The target is a MazF family transcriptional regulator from Euryarchaeota.

Target sequence: MLVKGKIVLIPFPFTDLTTSKLRPTLILLERRKDVVGVFISSRVPEEPSQTEVVVEEDHPEFRQTGLKKSSVIRLDKVATISKDLLVGEIGEVGPSLKKTINERLRELYSL

Starting minibinder sequence: LEEELKRILREIRAELERLKKAGDEKRLLKAAKRWNAYFRGLVSENPGSEIIESAYREYADIAREIQNQ

The predicted pose of the binder on its target:
Amino acid sequence: MLVKGKIVLIPFPFTDLTTSKLRPTLILLERRKDVVGVFISSRVPEEPSQTEVVVEEDHPEFRQTGLKKSSVIRLDKVATISKDLLVGEIGEVGPSLKKTINERLRELYSL
Amino acid sequence: LEEELKRILREIRAELERLKKAGDEKRLLKAAKRWNAYFRGLVSENPGSEIIESAYREYADIAREIQNQ
Repeated sequence: MLVKGKIVLIPFPFTDLTTSKLRPTLILLERRKDVVGVFISSRVPEEPSQTEVVVEEDHPEFRQTGLKKSSVIRLDKVATISKDLLVGEIGEVGPSLKKTINERLRELYSL
Repeated sequence: LEEELKRILREIRAELERLKKAGDEKRLLKAAKRWNAYFRGLVSENPGSEIIESAYREYADIAREIQNQ
């Protein structure tokens, strides 16, 4: 099953799953038994850094993300996560958001 | 199929709410993961089905709502 570009729910923190909350996570890479994703937060900073991509509620692609309110994709909060921990899929990033995210990823992770 | 999925979603909500109210967070997470596996299987077996994909998204919303209370 292909989940790249999907926004999924992951229990976090991983150290105590019995008290964890489900956090939206954008999947960047799918491997056989795990995925690589970046966490999404509803705590939108006043001045987003270059590691932060804001998705406002009025963005044309907002509804398809499955996010409930304006959020920030934190491109520096990267995790490799077992597929067994995925609890659900709530949406996906659309073409405009993909373009923005891909441009930012190139800038951030170029060596 | 659609009415059957609606019935299943109502049962899932009742089960997850009961576990949340009981404070049984370990069983709550386990149940959510089991239902996620169920829906991922349905989506895999029925690629492109809007009815099944819509039900899966609704399941995910229920799980997020209840788990994050």

Every structure and binding outcome described here is a computational prediction rather than a measurement.

## Mutant 1: R57M

Problem: Does R57M impair binding to the target?

Solution: Yes, predicted binding is impaired. In the binder's third helix, Arg57 forms a salt bridge with target Glu89 and rests against Ile90 and Gly91. Methionine avoids the like charge of nearby target Lys6 but cannot form the bridge, which may be why the mutant has no reliable placement. The starting design remains the incumbent, the best so far and the base for the next edit.

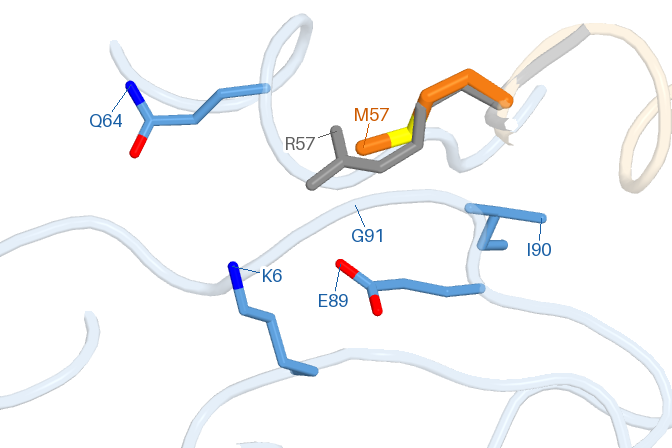
R57M near target Lys6, Glu89 and Ile90, with the old side chain gray, the new one orange and target residues blue. The close-ups each come from a single predicted structure, whose polar contacts are dashed; the discussion ignores those that don't recur across predictions.

## Mutant 2: A63G

Problem: Should I worry that A63G might wreck binding?

Solution: Yes, binding is predicted to worsen. Binder Ala63 only grazes target Leu22 and Val87, so its contacts hardly explain why the mutant's binding mode becomes uncertain. Flexible glycine may destabilize this stretch of the third helix.

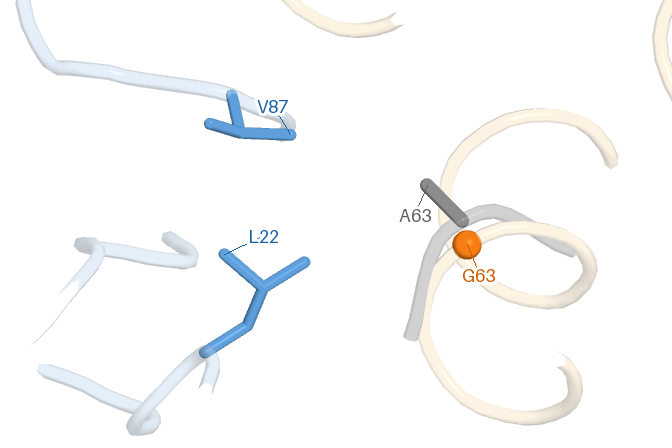
A63G overlaid on the incumbent's pose, near target Leu22 and Val87.

## Mutant 3: Q67K

Problem: Is Q67K a gain, a loss or neutral for binding?

Solution: A predicted loss. Near the end of the binder's third helix, Gln67 lies against target Leu22. With lysine, no convincing complex emerges, perhaps because a charged side chain is a poor neighbor for leucine.

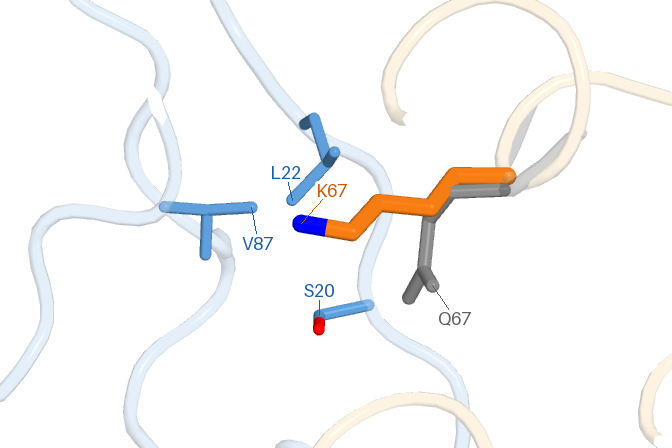
Q67K overlaid on the incumbent's pose, near target Ser20, Leu22 and Val87.

## Mutant 4: L29D

Problem: What is the expected effect of L29D on binding?

Solution: It is expected to diminish binding. Leu29, in the binder's second helix, makes hydrophobic contact with target Pro11 and Leu17. The aspartate mutant cannot be placed reliably, plausibly because burying a carboxylate against these nonpolar residues is costly.

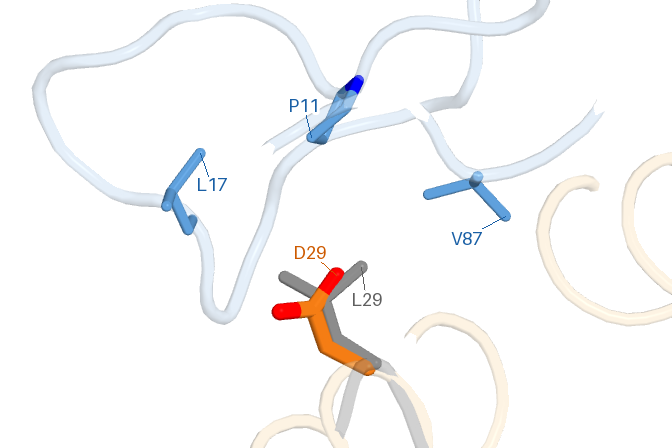
L29D overlaid on the incumbent's pose, near target Pro11 and Leu17.

## Mutant 5: Q67V

Problem: Does Q67V impair binding?

Solution: No, it improves predicted binding, and this mutant becomes the incumbent. Binder Val67 meets target Leu22 just as glutamine does. Since the partner is unchanged and lysine fares worse, the likely advantage is a compact, nonpolar surface facing the leucine.

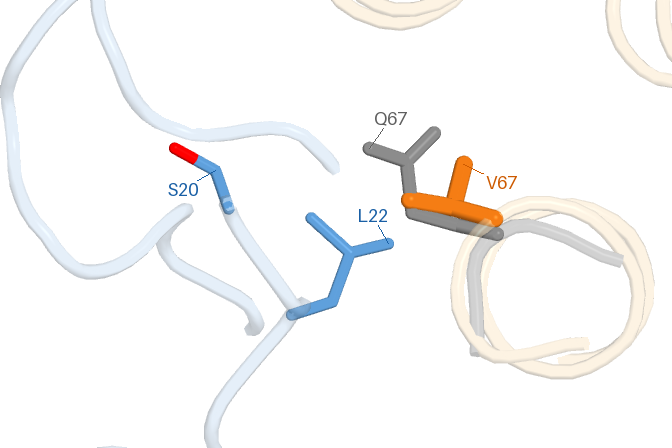
Q67V beside target Ser20 and Leu22.

## Mutant 6: A60H

Problem: I'm worried A60H might spoil binding. Should I be?

Solution: Yes, binding is predicted to worsen greatly. Ala60, in the binder's third helix, sits against target Gly88, Glu89 and Ile90. Histidine leaves no dependable bound arrangement, suggesting that its ring has too little room.

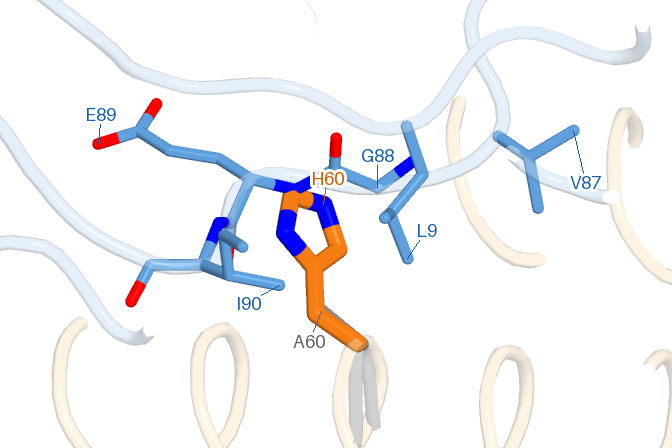
A60H overlaid on the incumbent's pose, near target Gly88, Glu89 and Ile90.

## Mutant 7: R64E

Problem: How would you label R64E: gain, loss or neutral?

Solution: Neutral in the prediction, so the incumbent keeps Arg64. This third-helix arginine contacts target Leu9, Lys68 and Ile90 and hydrogen-bonds to the Gly66 backbone, but shares the positive charge of Lys68. Glutamate retains the Leu9 contact and forms a salt bridge with Lys68. Better charge pairing may offset the lost packing and hydrogen bond.

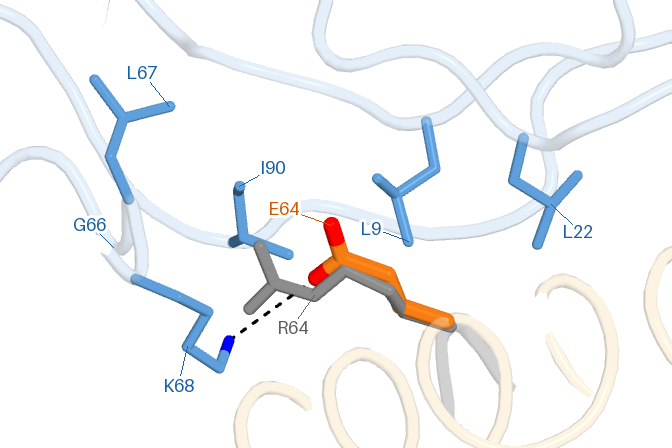
R64E among target Leu9, Gly66, Lys68 and Ile90.

## Mutant 8: N68W

Problem: Briefly, what should N68W do to binding?

Solution: It is expected to weaken binding. Near the binder's C-terminus, Asn68 touches target Lys21 and Leu22 and hydrogen-bonds to the Leu22 backbone. The mutant's position on the target is uncertain; bulky tryptophan probably cannot reproduce that close polar fit.

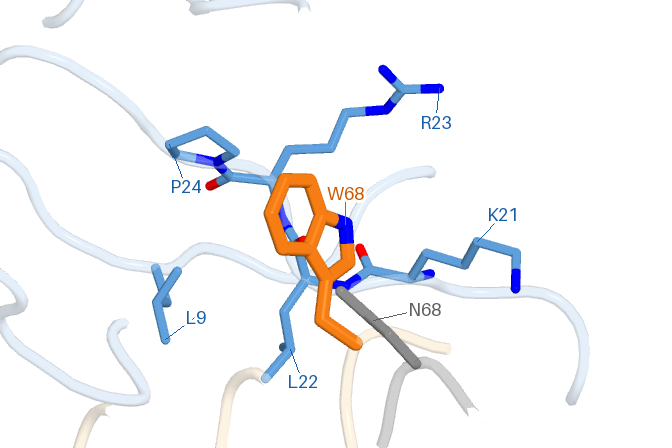
N68W overlaid on the incumbent's pose, near target Lys21, Leu22 and Pro24.

## Mutant 9: A60G

Problem: Does A60G impair binding to the target?

Solution: No, predicted binding improves, and Gly60 joins Val67 in the incumbent. Where alanine presses on target Gly88, Glu89 and Ile90, glycine only brushes them and Leu9. Elsewhere, binder Lys33 reaches target Val87, while binder Glu53 and Arg57 gain salt bridges to target Lys6 and Glu92, respectively. Removing the methyl group may let the helix settle more favorably.

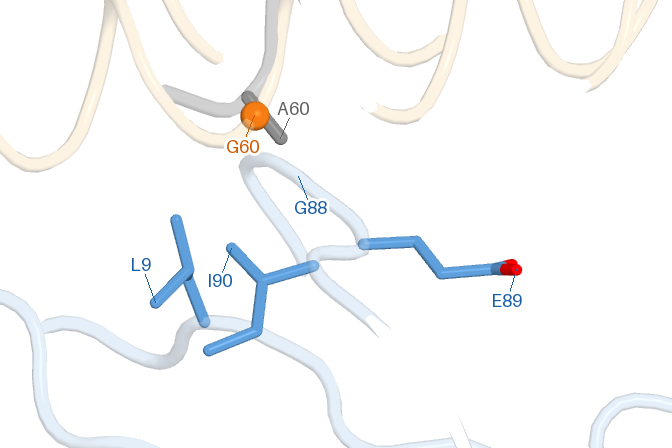
A60G facing target Leu9, Gly88, Glu89 and Ile90.

## Mutant 10: A32E and E65S

Problem: Should I worry about making A32E and E65S together?

Solution: Yes, predicted binding is far worse, with no trustworthy complex. Ala32, in the binder's second helix, touches target Val87, whereas Glu65, in its third, has no lasting target contact. A charge against the nonpolar valine is the likelier culprit, but neither edit is tested alone.

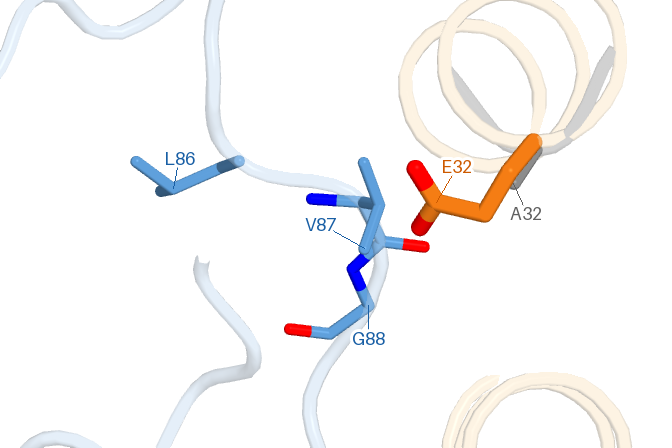
A32E overlaid on the incumbent's pose, near target Leu86, Val87 and Gly88.

## Mutant 11: R57E

Problem: Does R57E count as a gain, a loss or neutral?

Solution: A large predicted loss. Binder Arg57 forms salt bridges with target Glu89 and Glu92 and lies along Ile90 and Gly91; glutamate scarcely reaches Glu89. Binder Glu53 also loses its bridge to target Lys6, although binder Asp61 gains one to target Lys68. Together with R57M, this suggests that the acidic patch favors a positive partner.

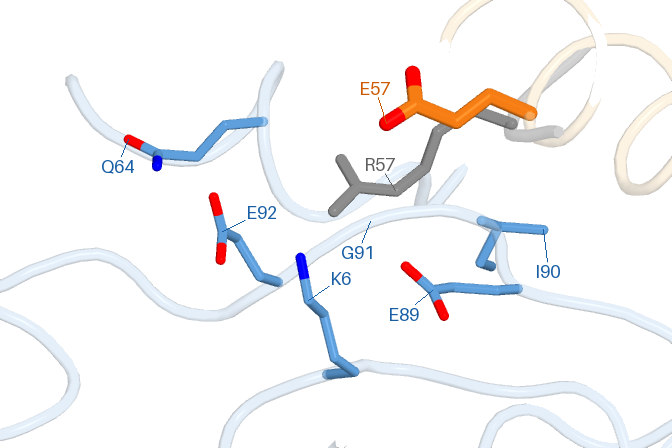
R57E near target Lys6, Glu89 and Glu92.

## Mutant 12: E25F

Problem: What effect is E25F expected to have on binding?

Solution: Essentially none is expected, and the incumbent stands. In the binder's second helix, glutamate and phenylalanine both lean on target Thr18. Binder Asn68 adds a backbone hydrogen bond with target Lys21, but neither this nor the aromatic ring brings a clear benefit.

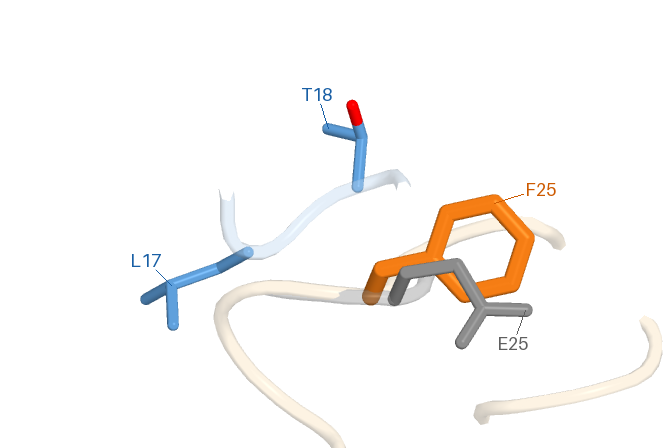
E25F beside target Leu17 and Thr18.

## Mutant 13: Y59W

Problem: Does Y59W impair binding?

Solution: Yes, predicted binding is severely impaired. In the binder's third helix, both tyrosine and tryptophan hydrogen-bond to the backbone of target Val87, so that contact does not explain the drop. The larger ring may shift the binder: its Arg40 now approaches the like-charged target Lys83, and its Glu53 loses the bridge to target Lys6.

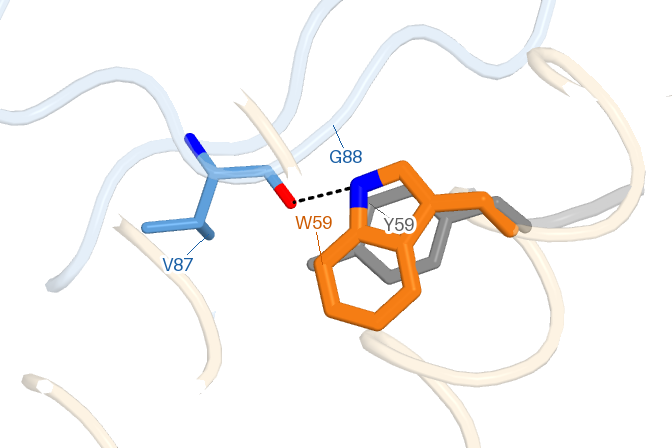
Y59W beside target Val87 and Gly88.

## Mutant 14: N36V

Problem: I'm concerned that N36V might wreck binding. Should I be?

Solution: Yes, binding is predicted to worsen sharply. Asn36, in the binder's second helix, hydrogen-bonds to the backbone of target Leu86 and Gly88. Valine still touches target Val87, but its side chain cannot make these bonds. Binder Leu29, Ala32 and Lys33 also lose contact with target Pro11, Val87 and Leu85, respectively, suggesting that the asparagine anchors this helix.

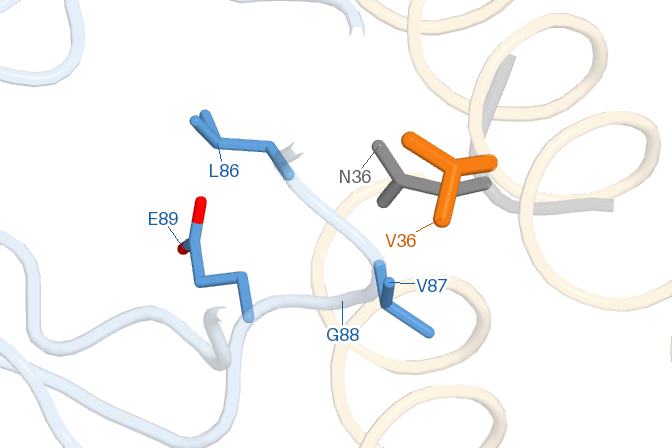
N36V facing target Leu86, Val87 and Gly88.

## Mutant 15: E25V

Problem: Which label fits E25V: gain, loss or neutral?

Solution: Neutral, as computed, so the incumbent keeps Glu25. Valine contacts target Thr18, as glutamate and phenylalanine do. When such different side chains fare alike, the position probably places few demands on chemistry.

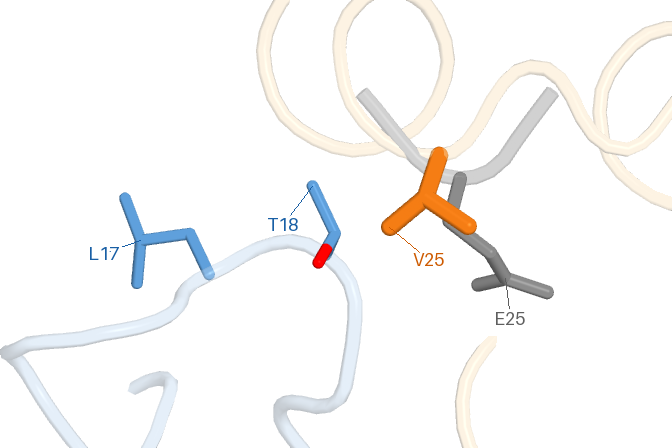
E25V beside target Leu17 and Thr18.

## Mutant 16: N68A

Problem: In short, how is N68A expected to affect binding?

Solution: It is expected to diminish binding greatly. Alanine still touches target Leu22 but gives up asparagine's hydrogen bond to that backbone and its contact with Lys21. Binder Lys33 trades target Val87 for a salt bridge with Asp16, and binder Glu53 parts from target Lys6 and Glu89. With both larger and smaller replacements faring worse, the amide's hydrogen bond appears important.

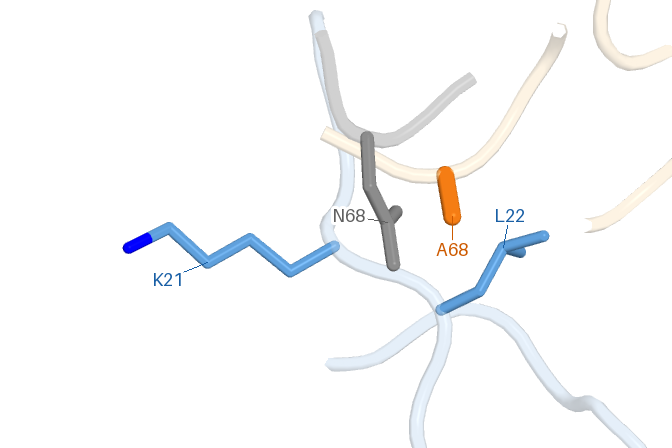
N68A beside target Lys21 and Leu22.

## Mutant 17: A32L

Problem: Is binding impaired by A32L?

Solution: No, modelled binding improves, and the incumbent takes on Leu32. Leucine keeps alanine's contact with target Val87 and extends to Leu22, plausibly filling hydrophobic space between them. Binder Tyr56 and Arg57 gain packing against target Gly88 and Glu92, respectively, while binder Lys33 and Asn36 lose some along target Leu85 to Val87.

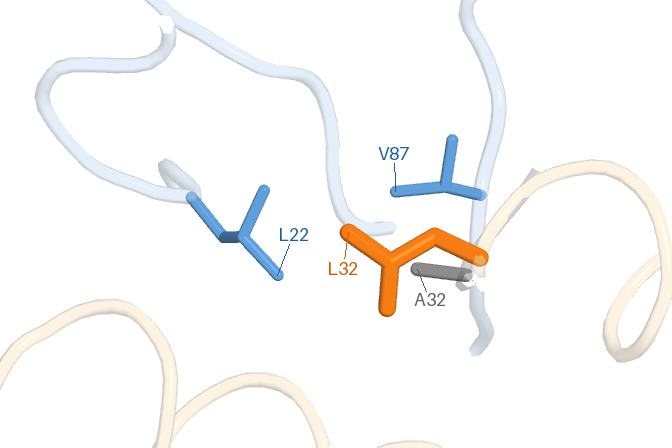
A32L beside target Leu22 and Val87.

## Mutant 18: G60A

Problem: Should I worry that G60A might harm binding?

Solution: Yes, binding is predicted to worsen, so Gly60 stays. Glycine skims target Leu9, Glu89 and Ile90, whereas alanine presses on Gly88. Binder Glu25 and Arg40 pick up contacts, but binder Tyr56 and Arg57 lose their packing on target Gly88 and Glu89, respectively. As the earlier edits here suggest, even a methyl group may prop the helix away.

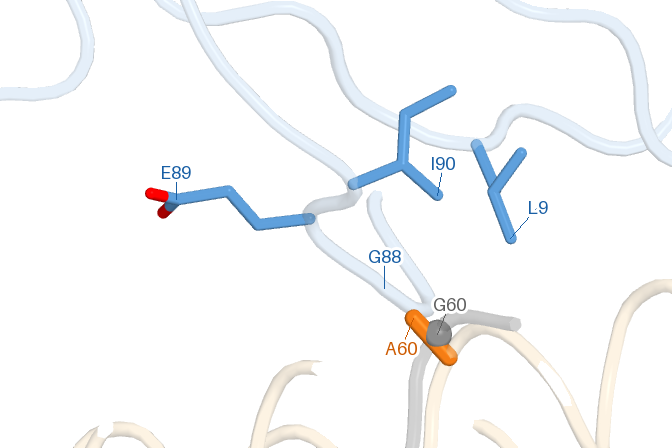
G60A facing target Leu9, Gly88, Glu89 and Ile90.

## Mutant 19: K30E and R64F

Problem: Are K30E and R64F together a gain, a loss or neutral?

Solution: A predicted gain, and both edits enter the incumbent. Position 30, in the binder's second helix, has no stable target contact before or after. Binder Arg64 by now touches only target Leu9, whereas phenylalanine also meets Pro24, Lys68 and Ile90. Binder Glu25, Leu28 and Leu29 gain contacts along target Leu17 to Ser20, although binder Arg40 and Glu53 lose salt bridges. Aromatic packing on a largely nonpolar patch is a plausible cause, but the two edits' effects cannot be separated.

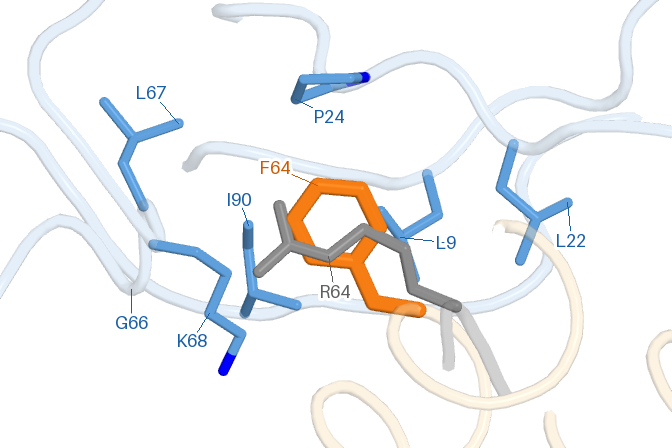
R64F among target Leu9, Pro24, Lys68 and Ile90.

## What the target favors

The best design overall carries K30E, A32L, A60G, R64F and Q67V. It is predicted to bind far better than the starting design, with a confidently modelled interface.

Final sequence: LEEELKRILREIRAELERLKKAGDEKRLLEALKRWNAYFRGLVSENPGSEIIESAYREYGDIAFEIVNQ

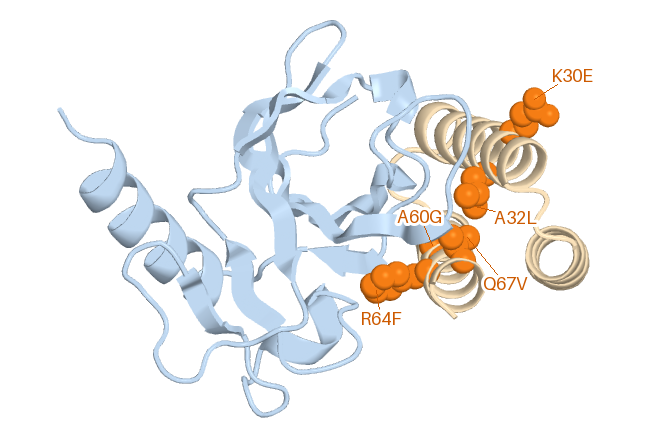
The final complex, with the target pale blue, the binder pale orange and side chains that differ from the start as orange spheres.

The predictions favor nonpolar side chains where the binder's second and third helices meet nonpolar target surface: Leu29 against target Pro11 and Leu17, Leu32 against target Leu22 and Val87, and Val67 against target Leu22. Binder Phe64 appears to suit the patch around target Leu9, Pro24 and Ile90, though it is tested only alongside K30E.

They also favor specific polar partners. Binder Asn36, Tyr59 and Asn68 hydrogen-bond to the target's backbone, and binder Arg57 supplies a positive charge for target Glu89 and Glu92. Binder position 60 does best as glycine, yet position 63 prefers alanine to glycine, and position 25 tolerates varied chemistry.

On the binder, the predictions argue against added bulk at 59 or 60, replacing the asparagine at 36 or 68, removing or reversing the charge at 57, and placing a charge at 29, 67 or probably 32.